Side-chain replacements in a minibinder against a streptococcal acetyltransferase

A protein surface that mixes charged groups with nonpolar patches poses a problem for a binder, which must cover the patches without stranding a charge away from water or a partner. The site considered here, on the [ribosomal protein bS18]-alanine N-acetyltransferase of Streptococcus, was such a surface, formed largely by strands in which glutamates and basic residues lay among hydrophobic ones.

Target sequence: MIEVEEYRGQEELAPALYEILADVYTTSPWTVEQMERDLVQPETVYYLAKQGGDILGFLAVQQLADELEILQIAVKKDAQGQGIAGSLLDCIKSFAGSVFLEVRASNQRAKGLYERYGFEEIGRRKGYYHGPVEDAIVMKREKDER

Starting binder, a helical design of 71 residues: MTMLETVLDEIAELVGLSEEQKEALREQMEKDKEDFEALDEAAESGEDYERVFYVGYAIGFHAIHRMLRAQ

Co-folded model of the target and the binder:
């Protein structure tokens, strides 16, 4: 049974999350040290998808005022295809403010998932990603006015 | 006024940045100067200003992430 929970800072988590990023990407977008700094920022919230004490994926978000940015969402390769990314996104489904993110232009699966969660493409950043160089698509889910 | 300065002012007021933090954020946003220049051109060419502004806002918001995590 996969359970999703908010990280509360009781244990050192950075190496485990780094391993997930290293599994998913050829080159991890963050170092262990960057993960450590991010985990302690008051504006940052981490959600963890767990099974039997094993962390299979996570969602990192940054909230400032009534805006929320998805910083990272990653699921281990051998756990993909089980709806875990959707379960992580459910954690922020009720957030009333705007939500935005960037995603590699080539990542059609992620774009499709975000579209199902109410995100729309609003722009593009040329050459934003590296290793390889690729454009980012900027996507936004509008705030809930009521 | 440039998109960079517009976004910087908006974020600084929204978040309540100190003068020191605002200057640090400006420094981070200057690393994305080409993006902001493209947004300035897009706005002048008649693209939807709200969408152009929000892309700039997302860039600035991401720059805050870099500022707070300093490398």
């Amino acid at each position: 049974m996969i359970e999703v929970e908010e990280y509360r800072g009781q244990e050192e988590l950075a190496p485990a999350l780094y391993e997930i990023l290293a599994d998913v990407y050829t080159t991890s977008p963050w170092t262990v040290e960057q993960m450590e700094r991010d985990l302690v920022q008051p504006e940052t919230v981490y959600y963890l998808a767990k099974q039997g004490g094993d962390i299979l994926g996570f969602l990192a978000v940054q909230q400032l005022a009534d805006e929320l940015e998805i910083l990272q969402i990653a699921v281990k390769k051998d756990a993909q295809g089980q709806g875990i990314a959707g379960s992580l996104l459910d954690c922020i489904k009720s957030f009333a403010g705007s939500v935005f993110l960037e995603v590699r232009a080539s990542n059609q699966r992620a774009k499709g998932l975000y579209e199902r969660y109410g995100f729309e493409e609003i722009g593009r950043r040329k050459g934003y990603y590296h290793g390889p160089v690729e454009d980012a698509i900027v996507m936004k889910r509008e705030k809930d006015e009521r | 006024m440039t998109m960079l300065e517009t976004v910087l002012d908006e974020i600084a007021e929204l978040v309540g940045l100190s003068e020191e933090q605002k200057e640090a954020l400006r420094e981070q946003m200057e690393k994305d100067k080409e993006d902001f220049e493209a947004l300035d051109e897009a706005a002048e060419s008649g693209e939807d200003y709200e969408r152009v502004f929000y892309v700039g806002y997302a860039i600035g918001f991401h720059a805050i992430h870099r500022m707070l995590r300093a490398q």

All structures and binding effects described here were computed, and none was measured. Each mutant was made from, and compared with, the incumbent, meaning the best design up to that point.

1. The replacement A58L enlarged an alanine on the binder's third helix that rested against target Phe100. It was predicted to be unfavorable for binding. The mutant could not be placed reliably on the target, so no new contacts could be assigned, but the leucine probably needed more room than was available.

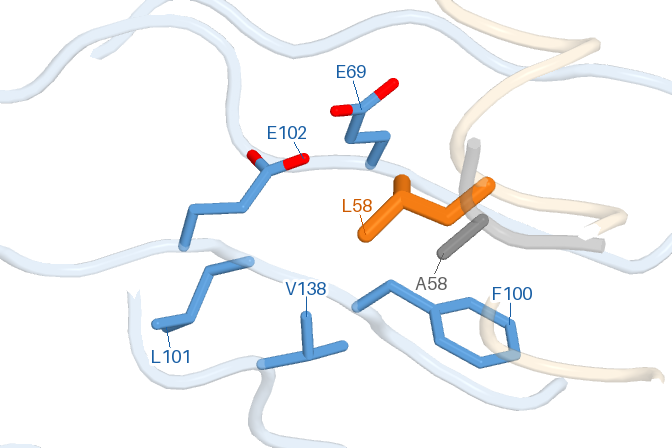
A58L near target Phe100, Glu102 and Val138, with the old side chain in gray, the new one in orange and target residues in blue. The close-ups each come from a single predicted structure, whose polar contacts are dashed; the description keeps to bonds found in a majority of the models.

2. L68S changed a leucine late in the third helix that touched target Glu43 and hydrogen-bonded through its backbone to Gln41. Judged against the incumbent, it conferred greatly diminished predicted binding. No dependable binding geometry emerged. Serine retains the same backbone groups, so the loss of leucine's nonpolar bulk was a plausible cause.

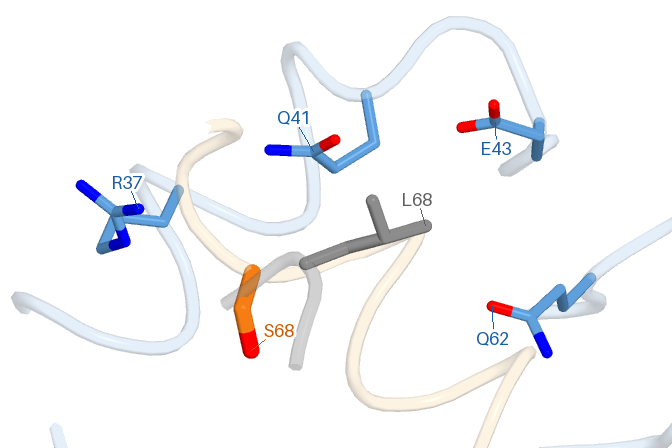
L68S laid onto the earlier design's pose, beside target Arg37, Gln41, Glu43 and Gln62.

3. The binder next received A70Y, near its C-terminus, where alanine had no consistent contact with the target. The computed outcome was essentially no change, and alanine stayed. The tyrosine lay against target Gln34 and hydrogen-bonded to it, but such a peripheral bond may have been worth little more than the bonds to water it replaced.

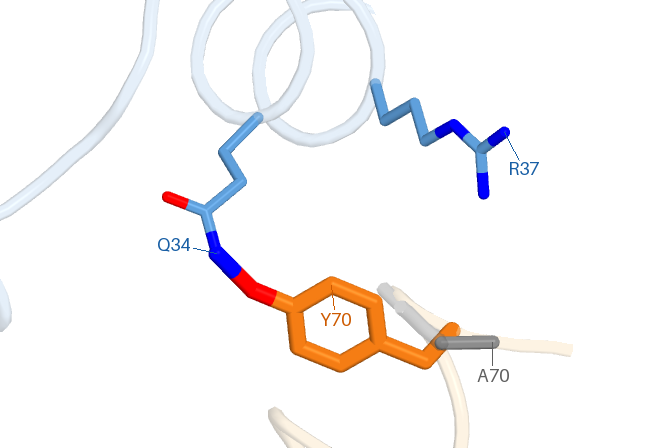
A70Y with target Gln34 and Arg37.

4. H65T shortened a third-helix histidine that contacted target Trp30, Gln62 and Leu71 and hydrogen-bonded to Asp38. The replacement was modelled as unfavorable for binding. The resulting complex was uncertain, though threonine was presumably too short to supply both the ring's packing and its polar contact.

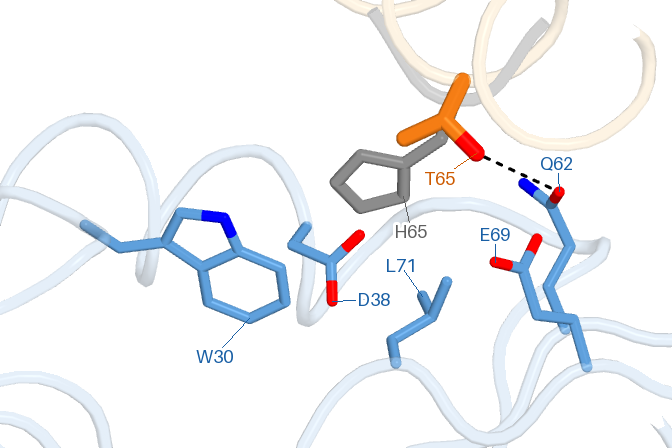
H65T among target Trp30, Asp38, Gln62 and Leu71.

5. Y54S removed a third-helix ring that hydrogen-bonded to target Glu67 and lay against Phe100, Ile122 and Lys140. Relative to the incumbent, it conferred greatly improved predicted binding and was carried forward. The serine hydrogen-bonded to target Lys140, while binder Arg51 moved its hydrogen bond from the backbone of target Glu121 to that of Ile122. Despite its many contacts, the tyrosine may have kept the helix from seating comfortably.

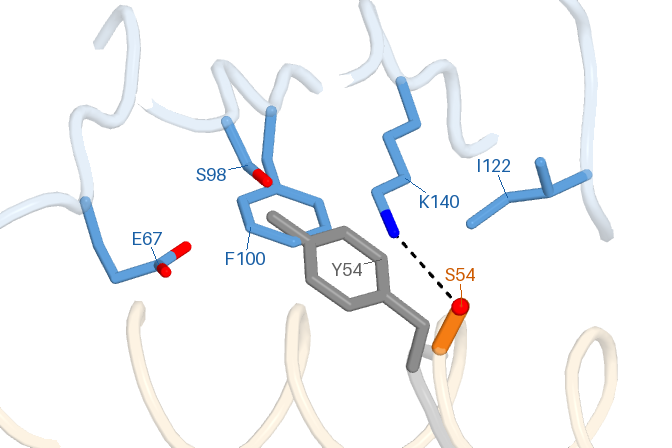
Y54S with target Glu67, Phe100, Ile122 and Lys140.

6. A change was made to the first helix, L14K, where leucine touched target Ala65. The predicted outcome was an improvement, and this mutant became the incumbent. The lysine formed a salt bridge with target Glu67, and binder Arg69 gained contact with target Gln34. A positive charge probably suited this acidic edge better than a hydrocarbon did.

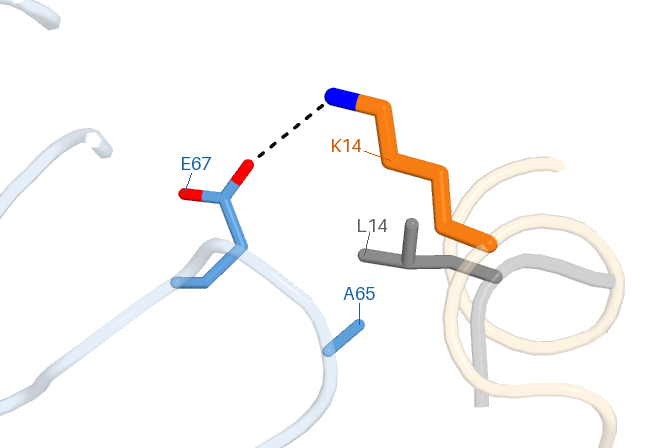
L14K beside target Ala65 and Glu67.

7. I64L altered the branching of the binder's Ile64, on the third helix, which met the target's Leu64. It was computed to be neutral for binding and was not kept. The same contact survived, suggesting that either shape served. Added contacts, from binder Lys14 to target Asp66 and from binder His65 to target Gln62, brought no evident benefit.

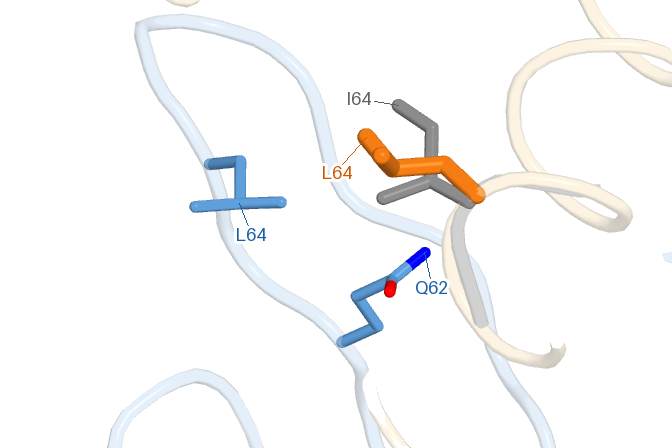
I64L on the binder, with target Gln62 and Leu64.

8. D35Q neutralized a second-helix aspartate that lay against target Arg125 in a salt bridge. Compared with the incumbent, it conferred much weaker predicted binding. Glutamine still touched the arginine and hydrogen-bonded to it, which implied that the negative charge was what mattered.

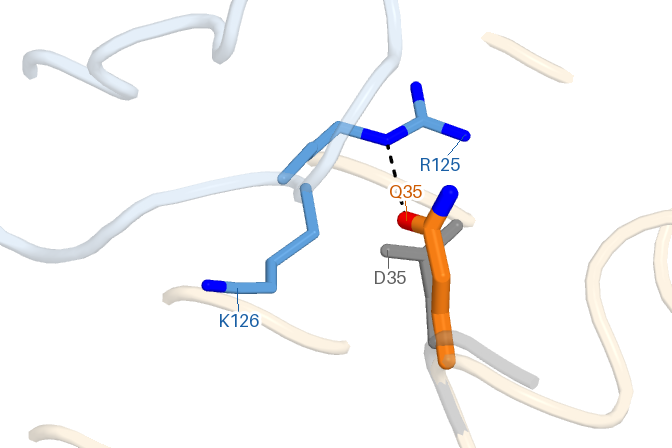
D35Q near target Arg125 and Lys126.

9. The third helix was given V55F, at a valine resting on target Ile122. The modelled outcome was no appreciable change, so valine remained. Phenylalanine reached target Gly123, Arg124, Arg125 and Val138 instead. Binder Tyr57 and His62 also gained contacts, but binder Phe61 lost its packing against target Gln62, and the gains and losses may have cancelled.

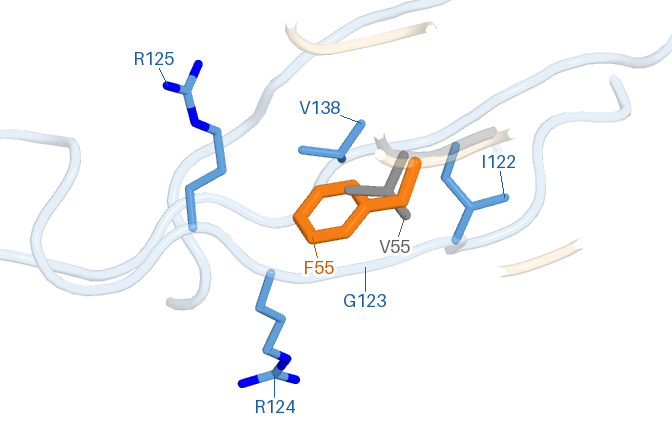
V55F with target Ile122, Gly123, Arg124, Arg125 and Val138.

10. R69L replaced a third-helix arginine that, in the incumbent, leaned on target Gln34 and hydrogen-bonded to its backbone. The replacement was predicted to favor binding and was carried forward. Leucine settled against target Arg37 and Asp38, and binder Tyr57 gained a hydrogen bond to target Glu67. Removing a positive charge near Arg37 may have helped, as may the new packing.

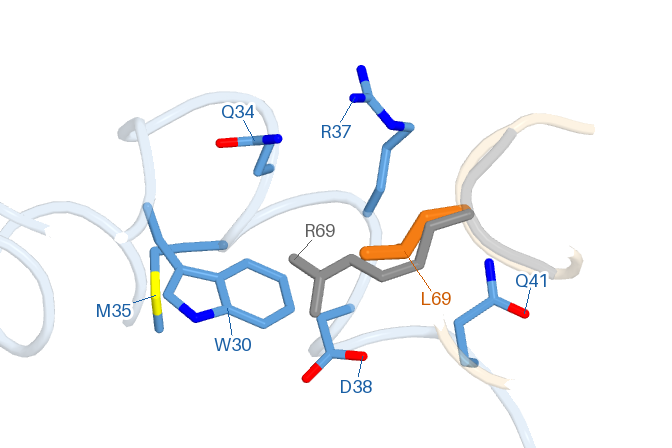
R69L beside target Gln34, Arg37, Asp38 and Gln41.

11. D32P put proline in place of another second-helix aspartate paired with target Arg125. Judged against the incumbent, it conferred diminished computed binding. Proline only grazed the arginine. The lost salt bridge was a likely cause, although proline, which lacks a backbone amide hydrogen, could also have disturbed the helix.

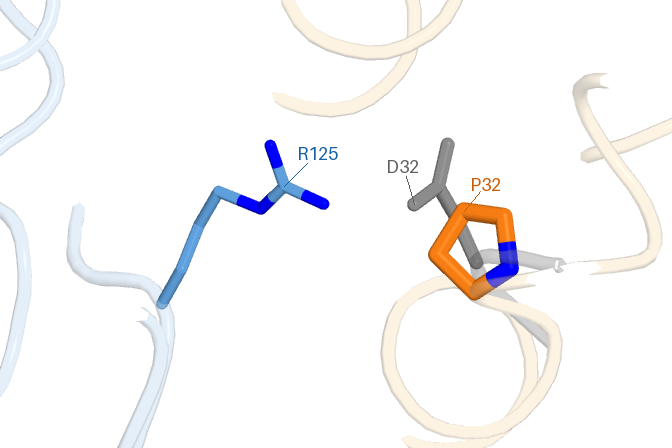
D32P with target Arg125.

12. The first helix was changed by K14R, at the lysine that formed a salt bridge with target Glu67. Predicted binding was about unchanged, and lysine was retained. Arginine made the same bridge, consistent with charge mattering more here than the shape of the group carrying it.

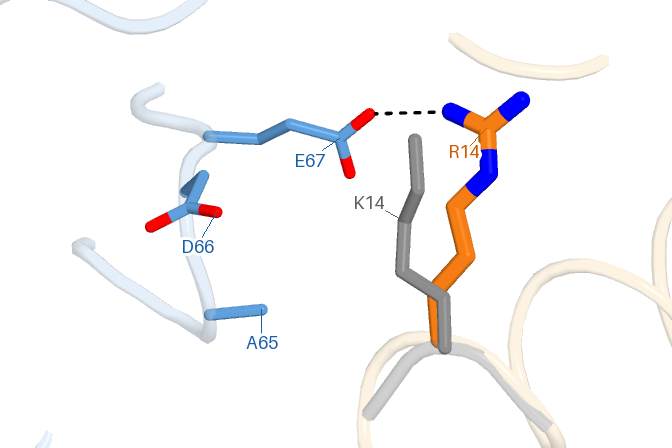
K14R near target Ala65, Asp66 and Glu67.

13. H62R exchanged a third-helix histidine that sat against target Glu69 and hydrogen-bonded to both Glu69 and Tyr128. It was computed to be unfavorable for binding. Arginine formed salt bridges with target Glu69 and Glu102 and reached Leu71 and the backbone of Ile70, but the Tyr128 bond disappeared, as did binder Phe61's packing on target Gln62. Accommodating a long, charged chain may have cost more than the bridges repaid.

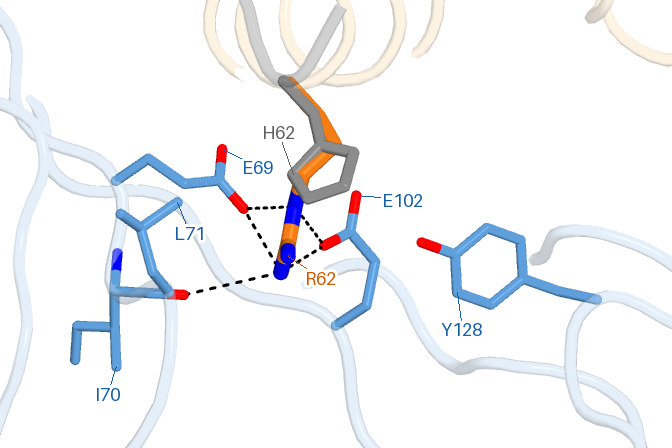
H62R among target Glu69, Ile70, Leu71, Glu102 and Tyr128.

14. F61Q replaced a third-helix ring that spanned target Gln62, Leu64, Glu67, Leu68 and Glu69. Set against the incumbent, it conferred poorer modelled binding. Glutamine kept a backbone hydrogen bond to target Gln62 but packed only against Glu69, and binder Ile64 and His65 lost contacts with Gln62. The ring had probably both covered the target strands and steadied its neighbors.

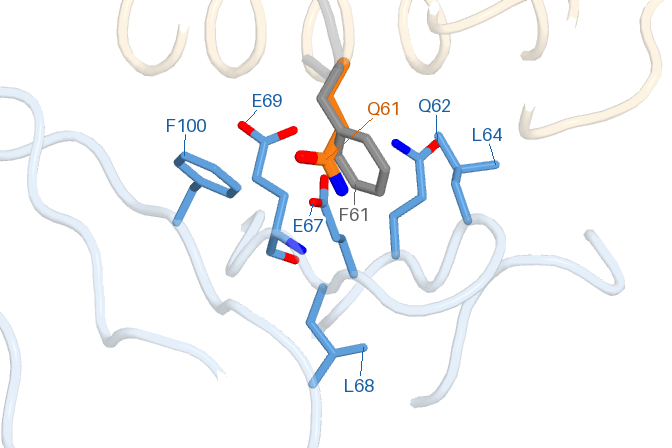
F61Q with target Gln62, Leu64, Glu67, Leu68 and Glu69.

15. The binder received Y57R, at a third-helix tyrosine that touched target Phe100 and Glu67 and hydrogen-bonded to the latter. The predicted outcome was a steep decline. Arginine formed a salt bridge with Glu67, but the ring's packing vanished, and binder Phe61, Ile64 and His65 each lost contacts. Added charge apparently could not substitute for aromatic surface, perhaps because binder Lys14 already paired with that glutamate.

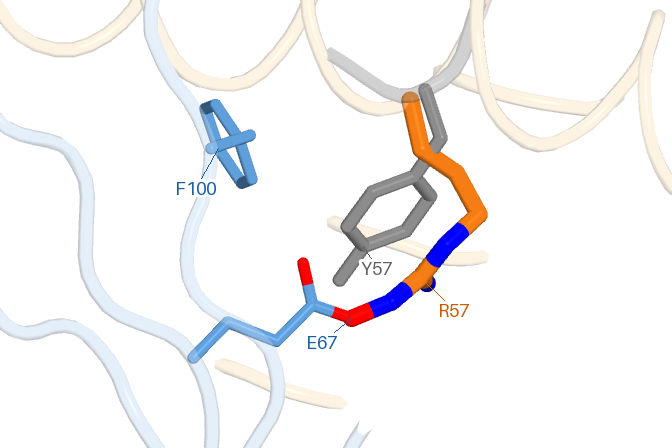
Y57R beside target Glu67 and Phe100.

16. R51F changed an arginine early in the third helix that lay along target Ile122 and hydrogen-bonded to its backbone. It was predicted to be strongly unfavorable for binding. Phenylalanine still touched Ile122, but its ring could not make that hydrogen bond, which was the likeliest explanation.

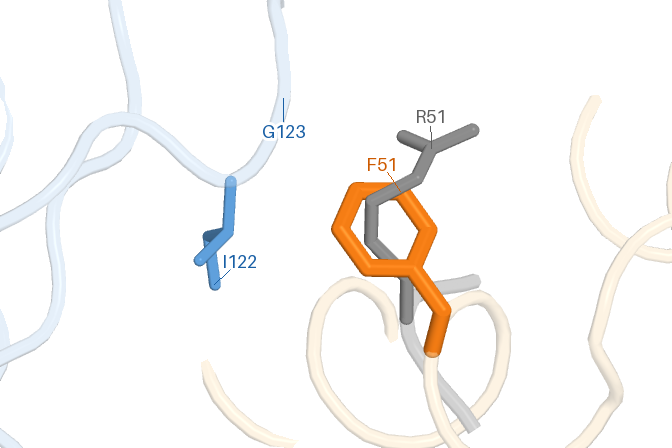
R51F with target Ile122 and Gly123.

The best design overall carried Y54S, L14K and R69L. Its predicted binding was far better than that of the starting binder, and its interface was modelled with confidence.

Final sequence: MTMLETVLDEIAEKVGLSEEQKEALREQMEKDKEDFEALDEAAESGEDYERVFSVGYAIGFHAIHRMLLAQ

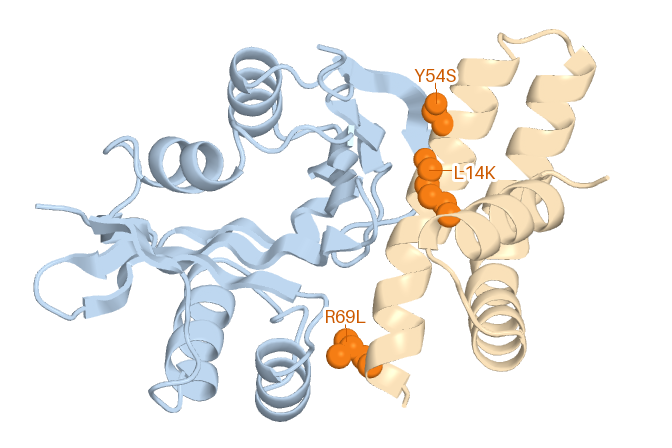
The whole final complex, with the target in pale blue, the binder in pale orange and the side chains introduced by L14K, Y54S and R69L as orange spheres.

The predictions favored a binder whose third helix carried most of the interface. That helix did best with aromatic rings at positions 57 and 61 over the target's strands, a small alanine at 58 against target Phe100, and histidines at 62 and 65 that combined packing with hydrogen bonds. It also benefited from arginine at 51 reaching the target backbone, a small serine at 54, and leucines at 68 and 69. On the other helices, the predictions favored complementary charges: aspartates at 32 and 35 for target Arg125, and lysine or arginine at 14 for target Glu67.

Binder positions 55, 64 and 70 tolerated the replacements tried, without predicted gain. The changes to avoid were adding bulk at 54 or 58, shrinking 65 or 68, removing the polar partners at 32, 35 or 51, and trading the rings at 57, 61 or 62 for flexible polar chains, even when these offered new salt bridges.